# Minibinder mutations against a Chryseobacterium BON domain-containing protein

Target sequence: MENITVKSPDSLSKTDDEIAEEILKTFKSNALIPENKIKVIVENGQVTLEGELPWDYQREITKNAIRYLPGVKEIINHIKITSEIMDDIKQKDIEHAMNMNWALYNSDIHIQVSCATVILTGTVNSWYQKEEAGHIAWKTPGIKHVDNRLLVDYEYSNNSLSS

Starting binder sequence: PEFENEDFSSEELRRKALEALEDGEELGRERGFEAFAAMLIKGVVIVFLKNDESYGIVLVDLDTGVIVYSRSQKKFKSEEEFIRAIVKSFLNN

A model of the two together, with the target as the first chain:
């Protein structure tokens, strides 16, 4: 027996369409919310925010402008700050440089970039590989610090590439 | 789809509205919907969406650039019934 529950909208509560209209009105009337393209998804009273804003306080103002609107049950804030976007670009650049380097074949390197800091984790076969990975990370424009946590295991083999 | 309701007052407004329609169509497709109609009311482009199960909208504010998607929680007998309900709600706000 299947228990499928379909909830009809409550005639005395806000529908998702009404929430959407109120969000537009709220953003239009609030001078503190920046004139940036913000994408909003309203589903069953859950509001998801997407976009890019320069500063964290703008991301917070945007969330707070709508958090108490009738019918809003939850806000998921996926707005990214410009510095976070730049960190993601640097991470992809470092990943690409690692993949193109012959010295790093057969190694397992995980790369994480945050606030211009690179964290390297995983396993390599030699100190030379550990040093080479660190150099690649340091050479990436805009990186201010590299935390090289790579483990050296002279018997290690990265079988993810052997299939 | 083409706009159903107005001649545009300027070429700039027409360009912005067509861009907004394109953005709304794209967002609708990302959510699994097909756009079937559009209107411009009070500076907001309303893109009307449907799929096999339900109706939805995308609202694009031409002044702020904000895009809002929502799916209707009600069932409607026709596209016209849906459009009429949304327009009534929008004009009452």
């Amino acid at each position: 027996m299947e228990n499928i529950t379909v909830k009809s909208p409550d005639s005395l509560s806000k529908t998702d369409d009404e929430i959407a209209e109120e969000i537009l009105k709220t953003f239009k009337s609030n001078a503190l919310i920046p004139e940036n393209k913000i994408k909003v998804i309203v589903e069953n009273g859950q509001v998801t925010l997407e976009g890019e804003l320069p500063w964290d306080y703008q991301r917070e103002i945007t969330k707070n402008a709508i958090r108490y609107l009738p019918g809003v049950k939850e806000i998921i804030n996926h707005i990214k700050i410009t510095s976070e976007i730049m960190d993601d670009i640097k991470q992809k650049d470092i990943e690409h440089a690692m993949n193109m380097n012959w010295a790093l074949y057969n190694s397992d390197i995980h790369i994480q970039v945050s606030c211009a800091t690179v964290i390297l984790t995983g396993t390599v076969n030699s100190w030379y590989q550990k040093e080479e990975a660190g150099h690649i990370a340091w050479k990436t424009p805009g990186i201010k610090h590299v935390d090289n946590r790579l483990l050296v295991d002279y018997e290690y083999s990265n079988n993810s590439l052997s299939s | 789809p083409e706009f159903e309701n107005e001649d545009f007052s300027s070429e700039e407004l027409r360009r912005k509205a067509l861009e907004a329609l394109e953005d709304g169509e794209e967002l609708g497709r990302e959510r699994g919907f097909e756009a079937f109609a559009a209107m411009l009311i009070k500076g907001v482009v309303i893109v009307f969406l449907k799929n096999d199960e339900s109706y939805g909208i995308v609202l694009v504010d031409l002044d702020t650039g904000v895009i809002v998607y929502s799916r209707s929680q009600k069932k409607f007998k026709s596209e016209e019934e849906f459009i009429r309900a949304i327009v009534k709600s929008f004009l009452n706000n």

All structures here were predicted, and each effect on binding was assessed from those models rather than measured.

## Contacts along the target helix

F90N underperformed the starting design, the first reference, by a wide margin in silico. Phe90, on binder helix 2, had rested against target Glu21, and with asparagine there was no reliable model of the complex. A small amide probably could not replace the ring's broad packing surface.

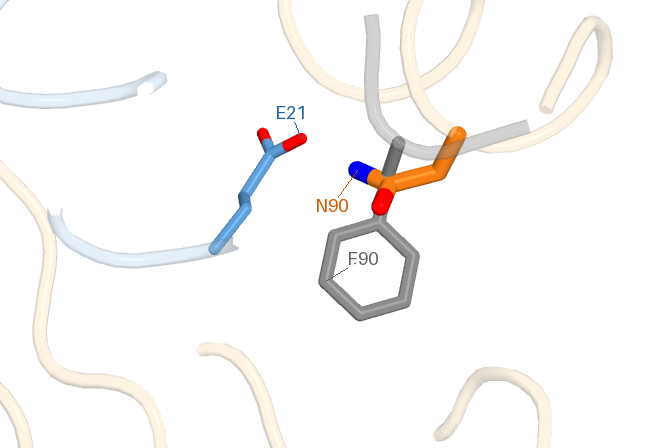
F90N near target Glu21, overlaid on the earlier pose, with the old side chain gray, the new one orange and target residues blue. Dashes in these pictures mark polar contacts in a single prediction; the text counts only contacts that most of the models share.

Q73Y also gave a much lower predicted affinity. Gln73, in a binder loop, had lain against target Asp16 and hydrogen-bonded to its backbone. The tyrosine design found no convincing placement, perhaps because a rigid ring could not reproduce the flexible amide's bond.

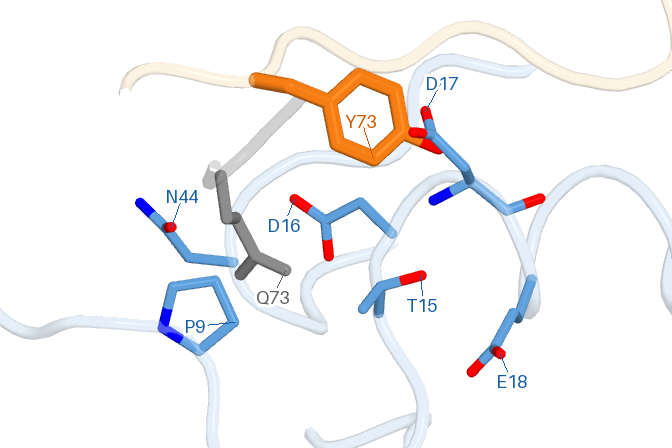
Q73Y overlaid on the earlier pose, near target Thr15, Asp16 and Asp17.

With V68L, predicted affinity was lower. Val68, on binder strand 4, had fitted between Ala20 of the target helix and Val40 of the target strand. Leucine left the binding mode uncertain, suggesting little room for a longer side chain.

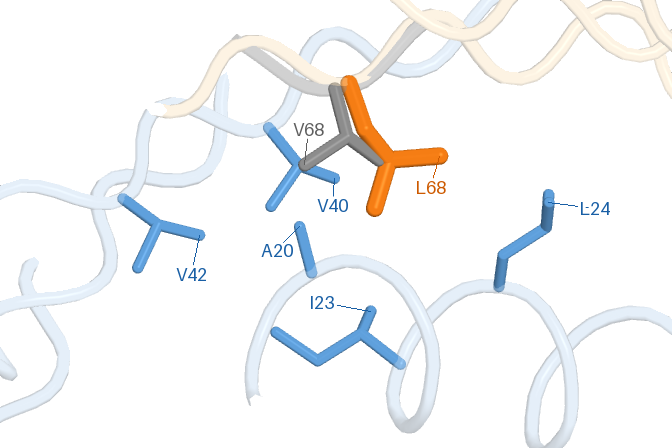
V68L among target Ala20, Ile23, Leu24, Val40 and Val42.

## Helix 1 and the central strands

R31M outperformed the reference in silico and replaced it. Arg31, on binder helix 1, had formed a salt bridge with target Glu43, whereas methionine lay against target Ile41. Binder Leu27 gave up its own contact with that isoleucine, and binder Ile67 gained one with target Lys39. Covering a hydrophobic strand residue was apparently worth more than the ion pair.

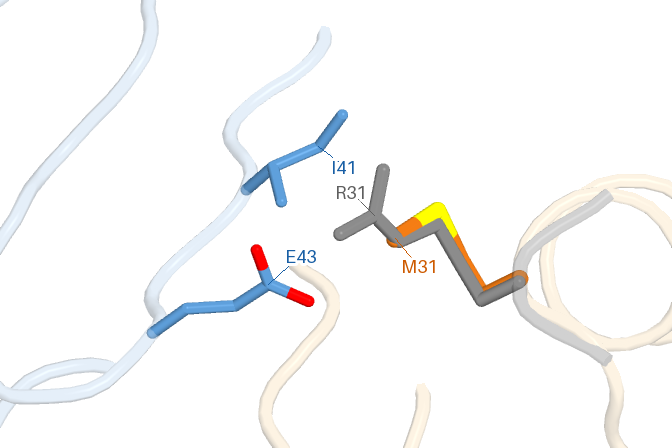
R31M beside target Ile41 and Glu43.

Predicted affinity fell steeply with L59V/F90N. Leu59, on binder strand 3, had spanned target Ala20, Glu21 and Leu24, while binder Phe90 had covered Glu21. No dependable complex emerged. F90N had already been damaging alone, so the result said little about the shorter valine.

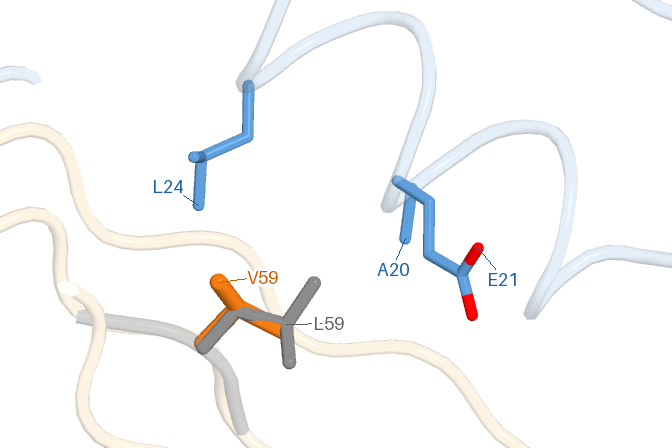
L59V overlaid on the earlier pose, with target Ala20, Glu21 and Leu24.

D61N fell far short of the reference in silico. Asp61, also on binder strand 3, had touched target Leu24 and formed a salt bridge with target Lys28. Asparagine is nearly the same size but neutral, so the loss of a credible pose pointed to the charge as important.

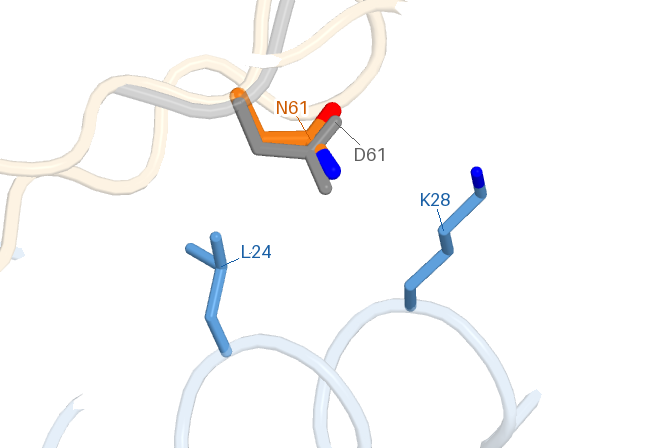
D61N next to target Leu24 and Lys28.

For L59V/I67R, predicted affinity was again much lower, and the binder could not be placed with confidence. Binder Ile67 had made backbone hydrogen bonds to target Ile38 and Val40 and leaned on target Lys39. Arginine may have been repelled by that lysine and nearby target Lys37, or valine may have left a gap against the target helix. The two effects could not be separated.

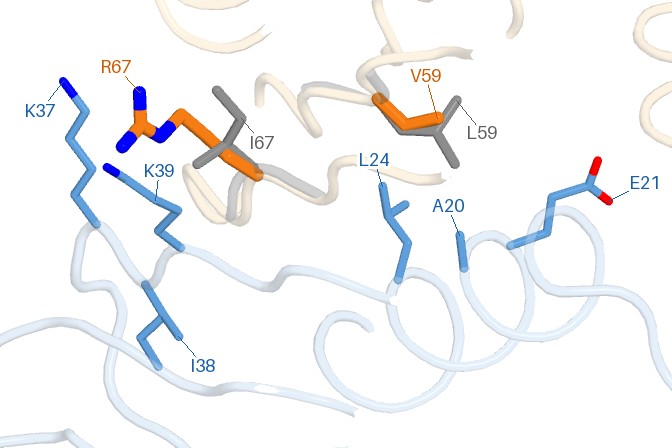
L59V/I67R overlaid on the earlier pose, with target Ala20, Glu21, Leu24, Lys37, Ile38 and Lys39.

## The loop and helix 2

Q73M/F90L underperformed heavily in silico. In the reference, binder Gln73 had touched target Thr15 and Asp16 and bonded to the Asp16 backbone, while binder Phe90 had covered target Glu21. Methionine lacks the amide and leucine lacks the ring, and either loss could have left the complex as poorly defined as it was.

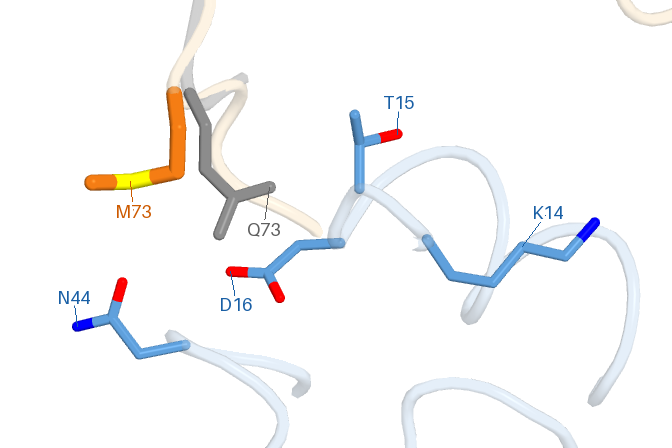
Q73M overlaid on the earlier pose, near target Lys14, Thr15, Asp16 and Asn44.

F90I lowered predicted affinity. The binder adopted a different pose, in which isoleucine met target Leu32 and Tyr57 instead of Glu21. Together with the other substitutions here, this suggested that hydrophobicity alone was insufficient and that the phenylalanine's size or shape helped hold the original arrangement.

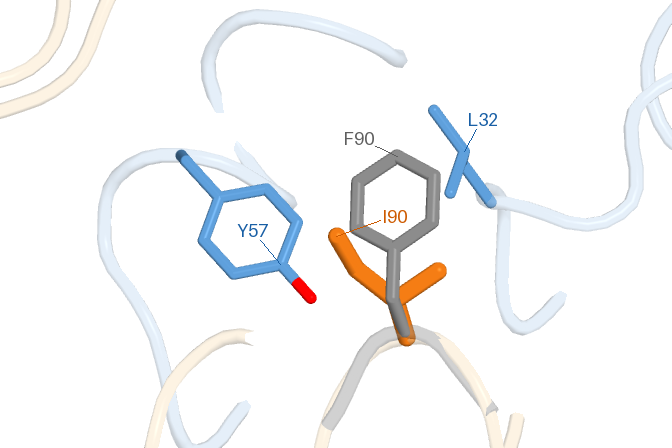
F90I with target Leu32 and Tyr57, the old binder overlaid on the new pose.

## The strand pairing and its surroundings

I57V/G65D underperformed the reference in silico. On binder strand 3, Ile57 had pressed against target Asp17, which valine only grazed. On strand 4, Gly65 had scarcely reached target Asn36, Lys37 and Ile38, and aspartate made contact with Lys37. The design traded one contact for another, and which mutation caused the decline was unclear.

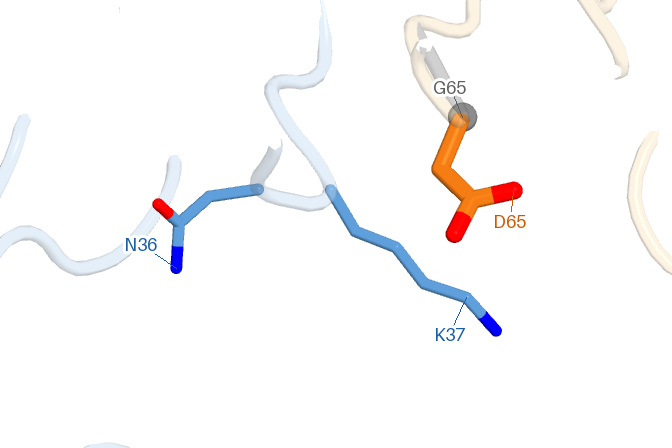
G65D near target Asn36 and Lys37.

I67S raised predicted affinity and became the reference. Serine kept the backbone hydrogen bonds to target Ile38 and Val40 but dropped the side-chain contact with target Lys39. Binder Leu27 regained target Ile41, while binder Glu30 drew close to the like-charged target Glu50. Binder Ile57 and Ser72 lost contacts with target Asp17, as did binder Gln73 its packing against target Asp16. These mixed changes did not clearly explain the gain, although a smaller side chain may have let helix 1 settle against the target strand.

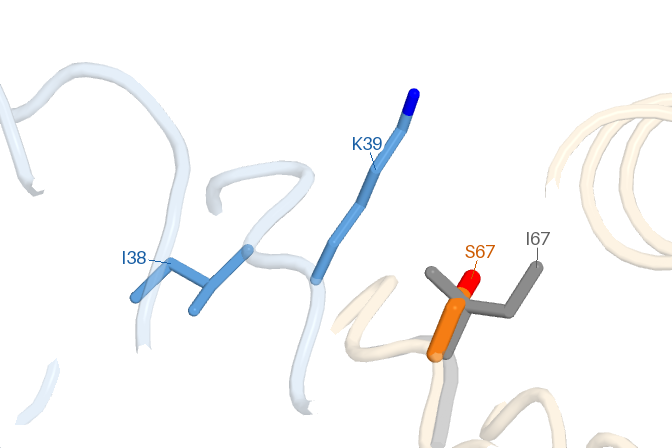
I67S beside target Ile38 and Lys39.

Predicted affinity dropped sharply with E19Y/L27E, both on binder helix 1. Glu19 had formed a salt bridge with target Lys37, whereas tyrosine made no consistent contact. Leu27 had covered target Lys39 and Ile41, which glutamate only brushed. Binder Ile86 gained contact with target Asp17, and binder Glu30 no longer sat near target Glu50. Losing an ion pair and a hydrophobic contact together probably outweighed both changes.

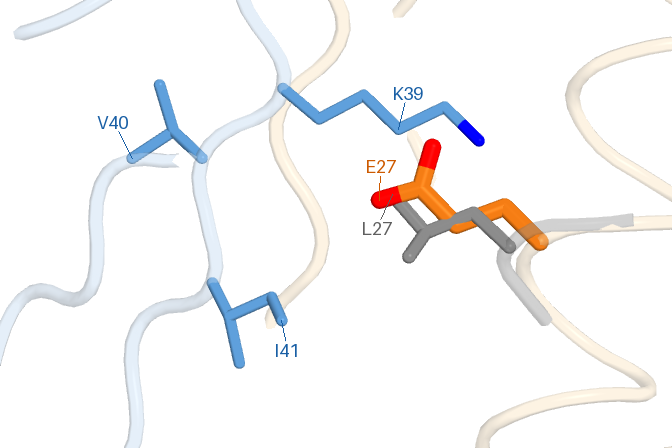
L27E facing target Lys39, Val40 and Ile41.

M39E/I41V outperformed the reference in silico and was carried forward. Neither position, both on binder strand 1, touched the target consistently before or after. The only new contact was between binder Gln73 and target Asp16. Any benefit was presumably indirect and could not be assigned to either mutation.

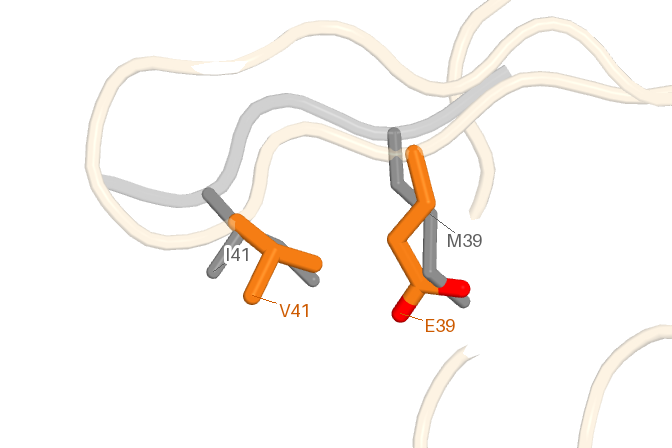
M39E/I41V, with no target residue close enough to be drawn.

G65E left predicted affinity essentially unchanged and was not kept. Glutamate reached target Lys37, which glycine had hardly touched, but binder Asp23 stopped packing against that lysine. Binder Thr64 gained contact with target Lys28, and binder Gln73 hydrogen-bonded to target Asp16. As with aspartate earlier, reaching Lys37 from this position brought no evident advantage.

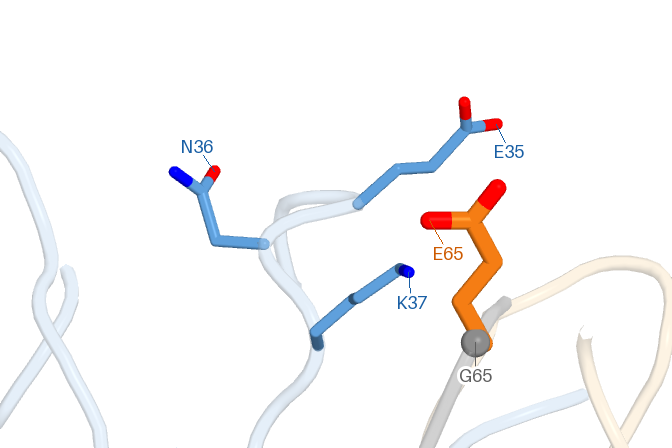
G65E near target Glu35, Asn36 and Lys37.

D63E/V68F performed far below the reference in silico and yielded no trustworthy pose. Asp63, in a binder loop, had paired with target Lys28, and binder Val68 had sat against target Ala20 and Val40. Glutamate kept the charge but added length. Given the leucine result, crowding by phenylalanine was the likelier cause, though neither mutation was tried alone.

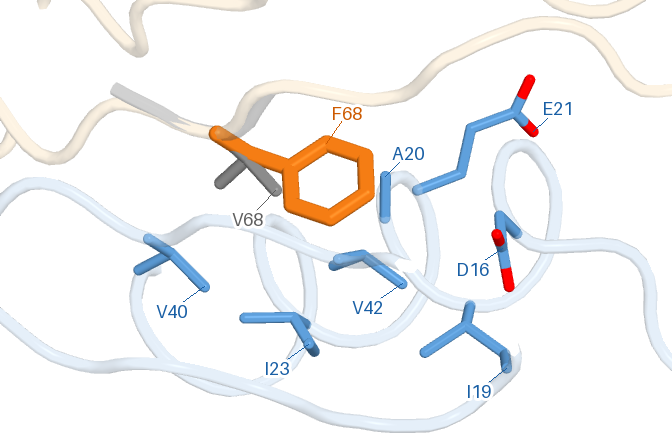
V68F overlaid on the earlier pose, among target Ala20, Ile23, Val40 and Val42.

## The acidic surface around target Asp17

With I57T/I86R, predicted affinity was higher, and this design became the reference. Binder position 57 only skimmed target Asp17 with either side chain. Ile86, on binder helix 2, had also made little contact, but arginine lay against Asp17 and formed salt bridges with both it and target Glu21. Binder Thr64, Ser70 and Asn93 gained packing against target Lys28, Asp17 and Glu21, respectively. Binder Leu59 lost target Ala20, Gln73 lost its packing on Asp16, and Ser89 lost its hydrogen bond to Glu21. A positive charge between two acids was a plausible source of the gain, but it was not tested apart from the threonine.

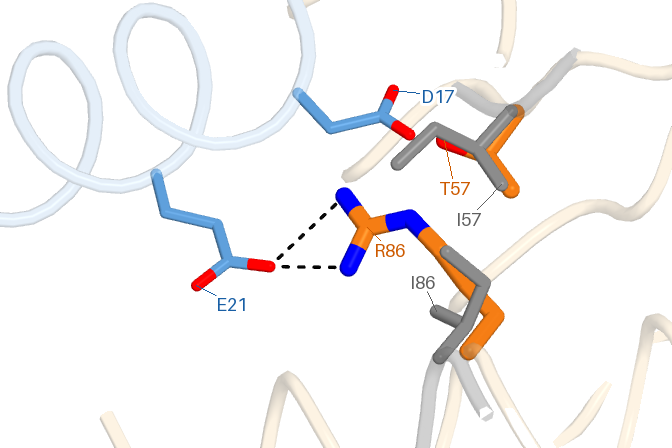
I57T/I86R with target Asp17 and Glu21.

R71H performed on a par with the reference in silico and was not adopted. At this position on binder strand 4, both arginine and histidine had only glancing contact with target Asp16, Asp17 and Val42, so there was probably little to gain or lose.

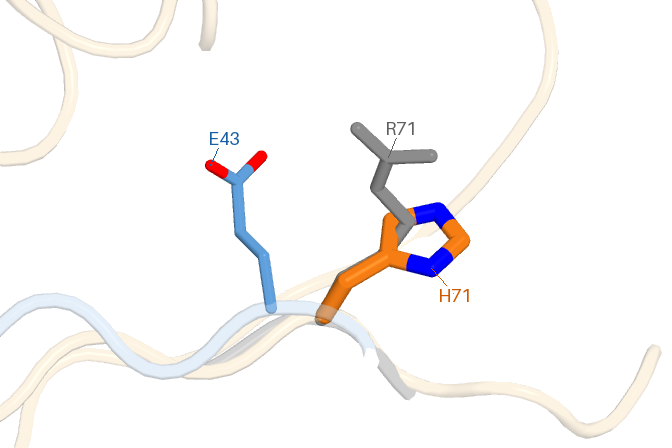
R71H near target Glu43.

## The complete interface

The best design overall carried R31M/M39E/I41V/I57T/I67S/I86R. It far outperformed the starting design in silico, and its interface was predicted with confidence.

Final binder sequence: PEFENEDFSSEELRRKALEALEDGEELGREMGFEAFAAELVKGVVIVFLKNDESYGTVLVDLDTGVSVYSRSQKKFKSEEEFIRARVKSFLNN

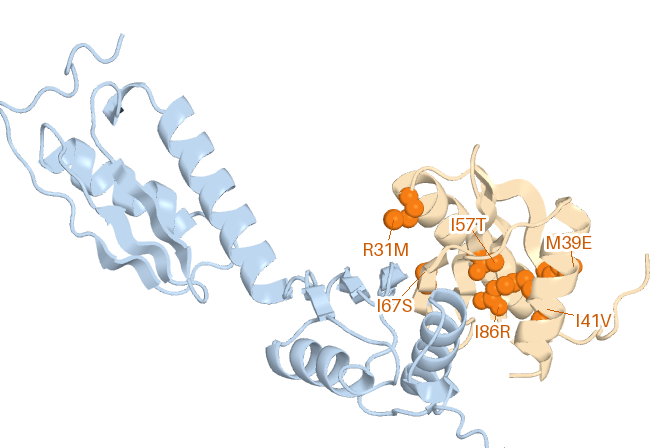
The final complex, with the target pale blue, the binder pale orange and side chains that differ from the start as orange spheres.

## What the target wants from a binder

The predictions favored a binder strand paired with target Ile38, Val40 and Val42 through the backbone of binder positions 67 and 69. Small serine suited position 67, and compact valine suited position 68, facing target Ala20 and Val40. Hydrophobic binder residues covered the surfaces on either side: Leu27, Met31 and Tyr69 on target Ile41, Val44 and Leu59 on target Leu24, and Val66 on target Phe27.

Around this core, the models favored complementary charge. Binder Asp61 and Asp63 met target Lys28, binder Glu19 and Asp23 met target Lys37, and binder Glu26 and Glu30 met target Lys39. At target Asp17 and Glu21, the preferred design offered Arg86, with Phe90 against Glu21 and Gln73 retained near target Thr15.

The predictions argued against enlarging binder position 68, neutralizing Asp61, or replacing Phe90 or Gln73. Shortening Leu59, placing arginine at 67 and making position 27 acidic also looked unfavorable, although each was seen only alongside another mutation.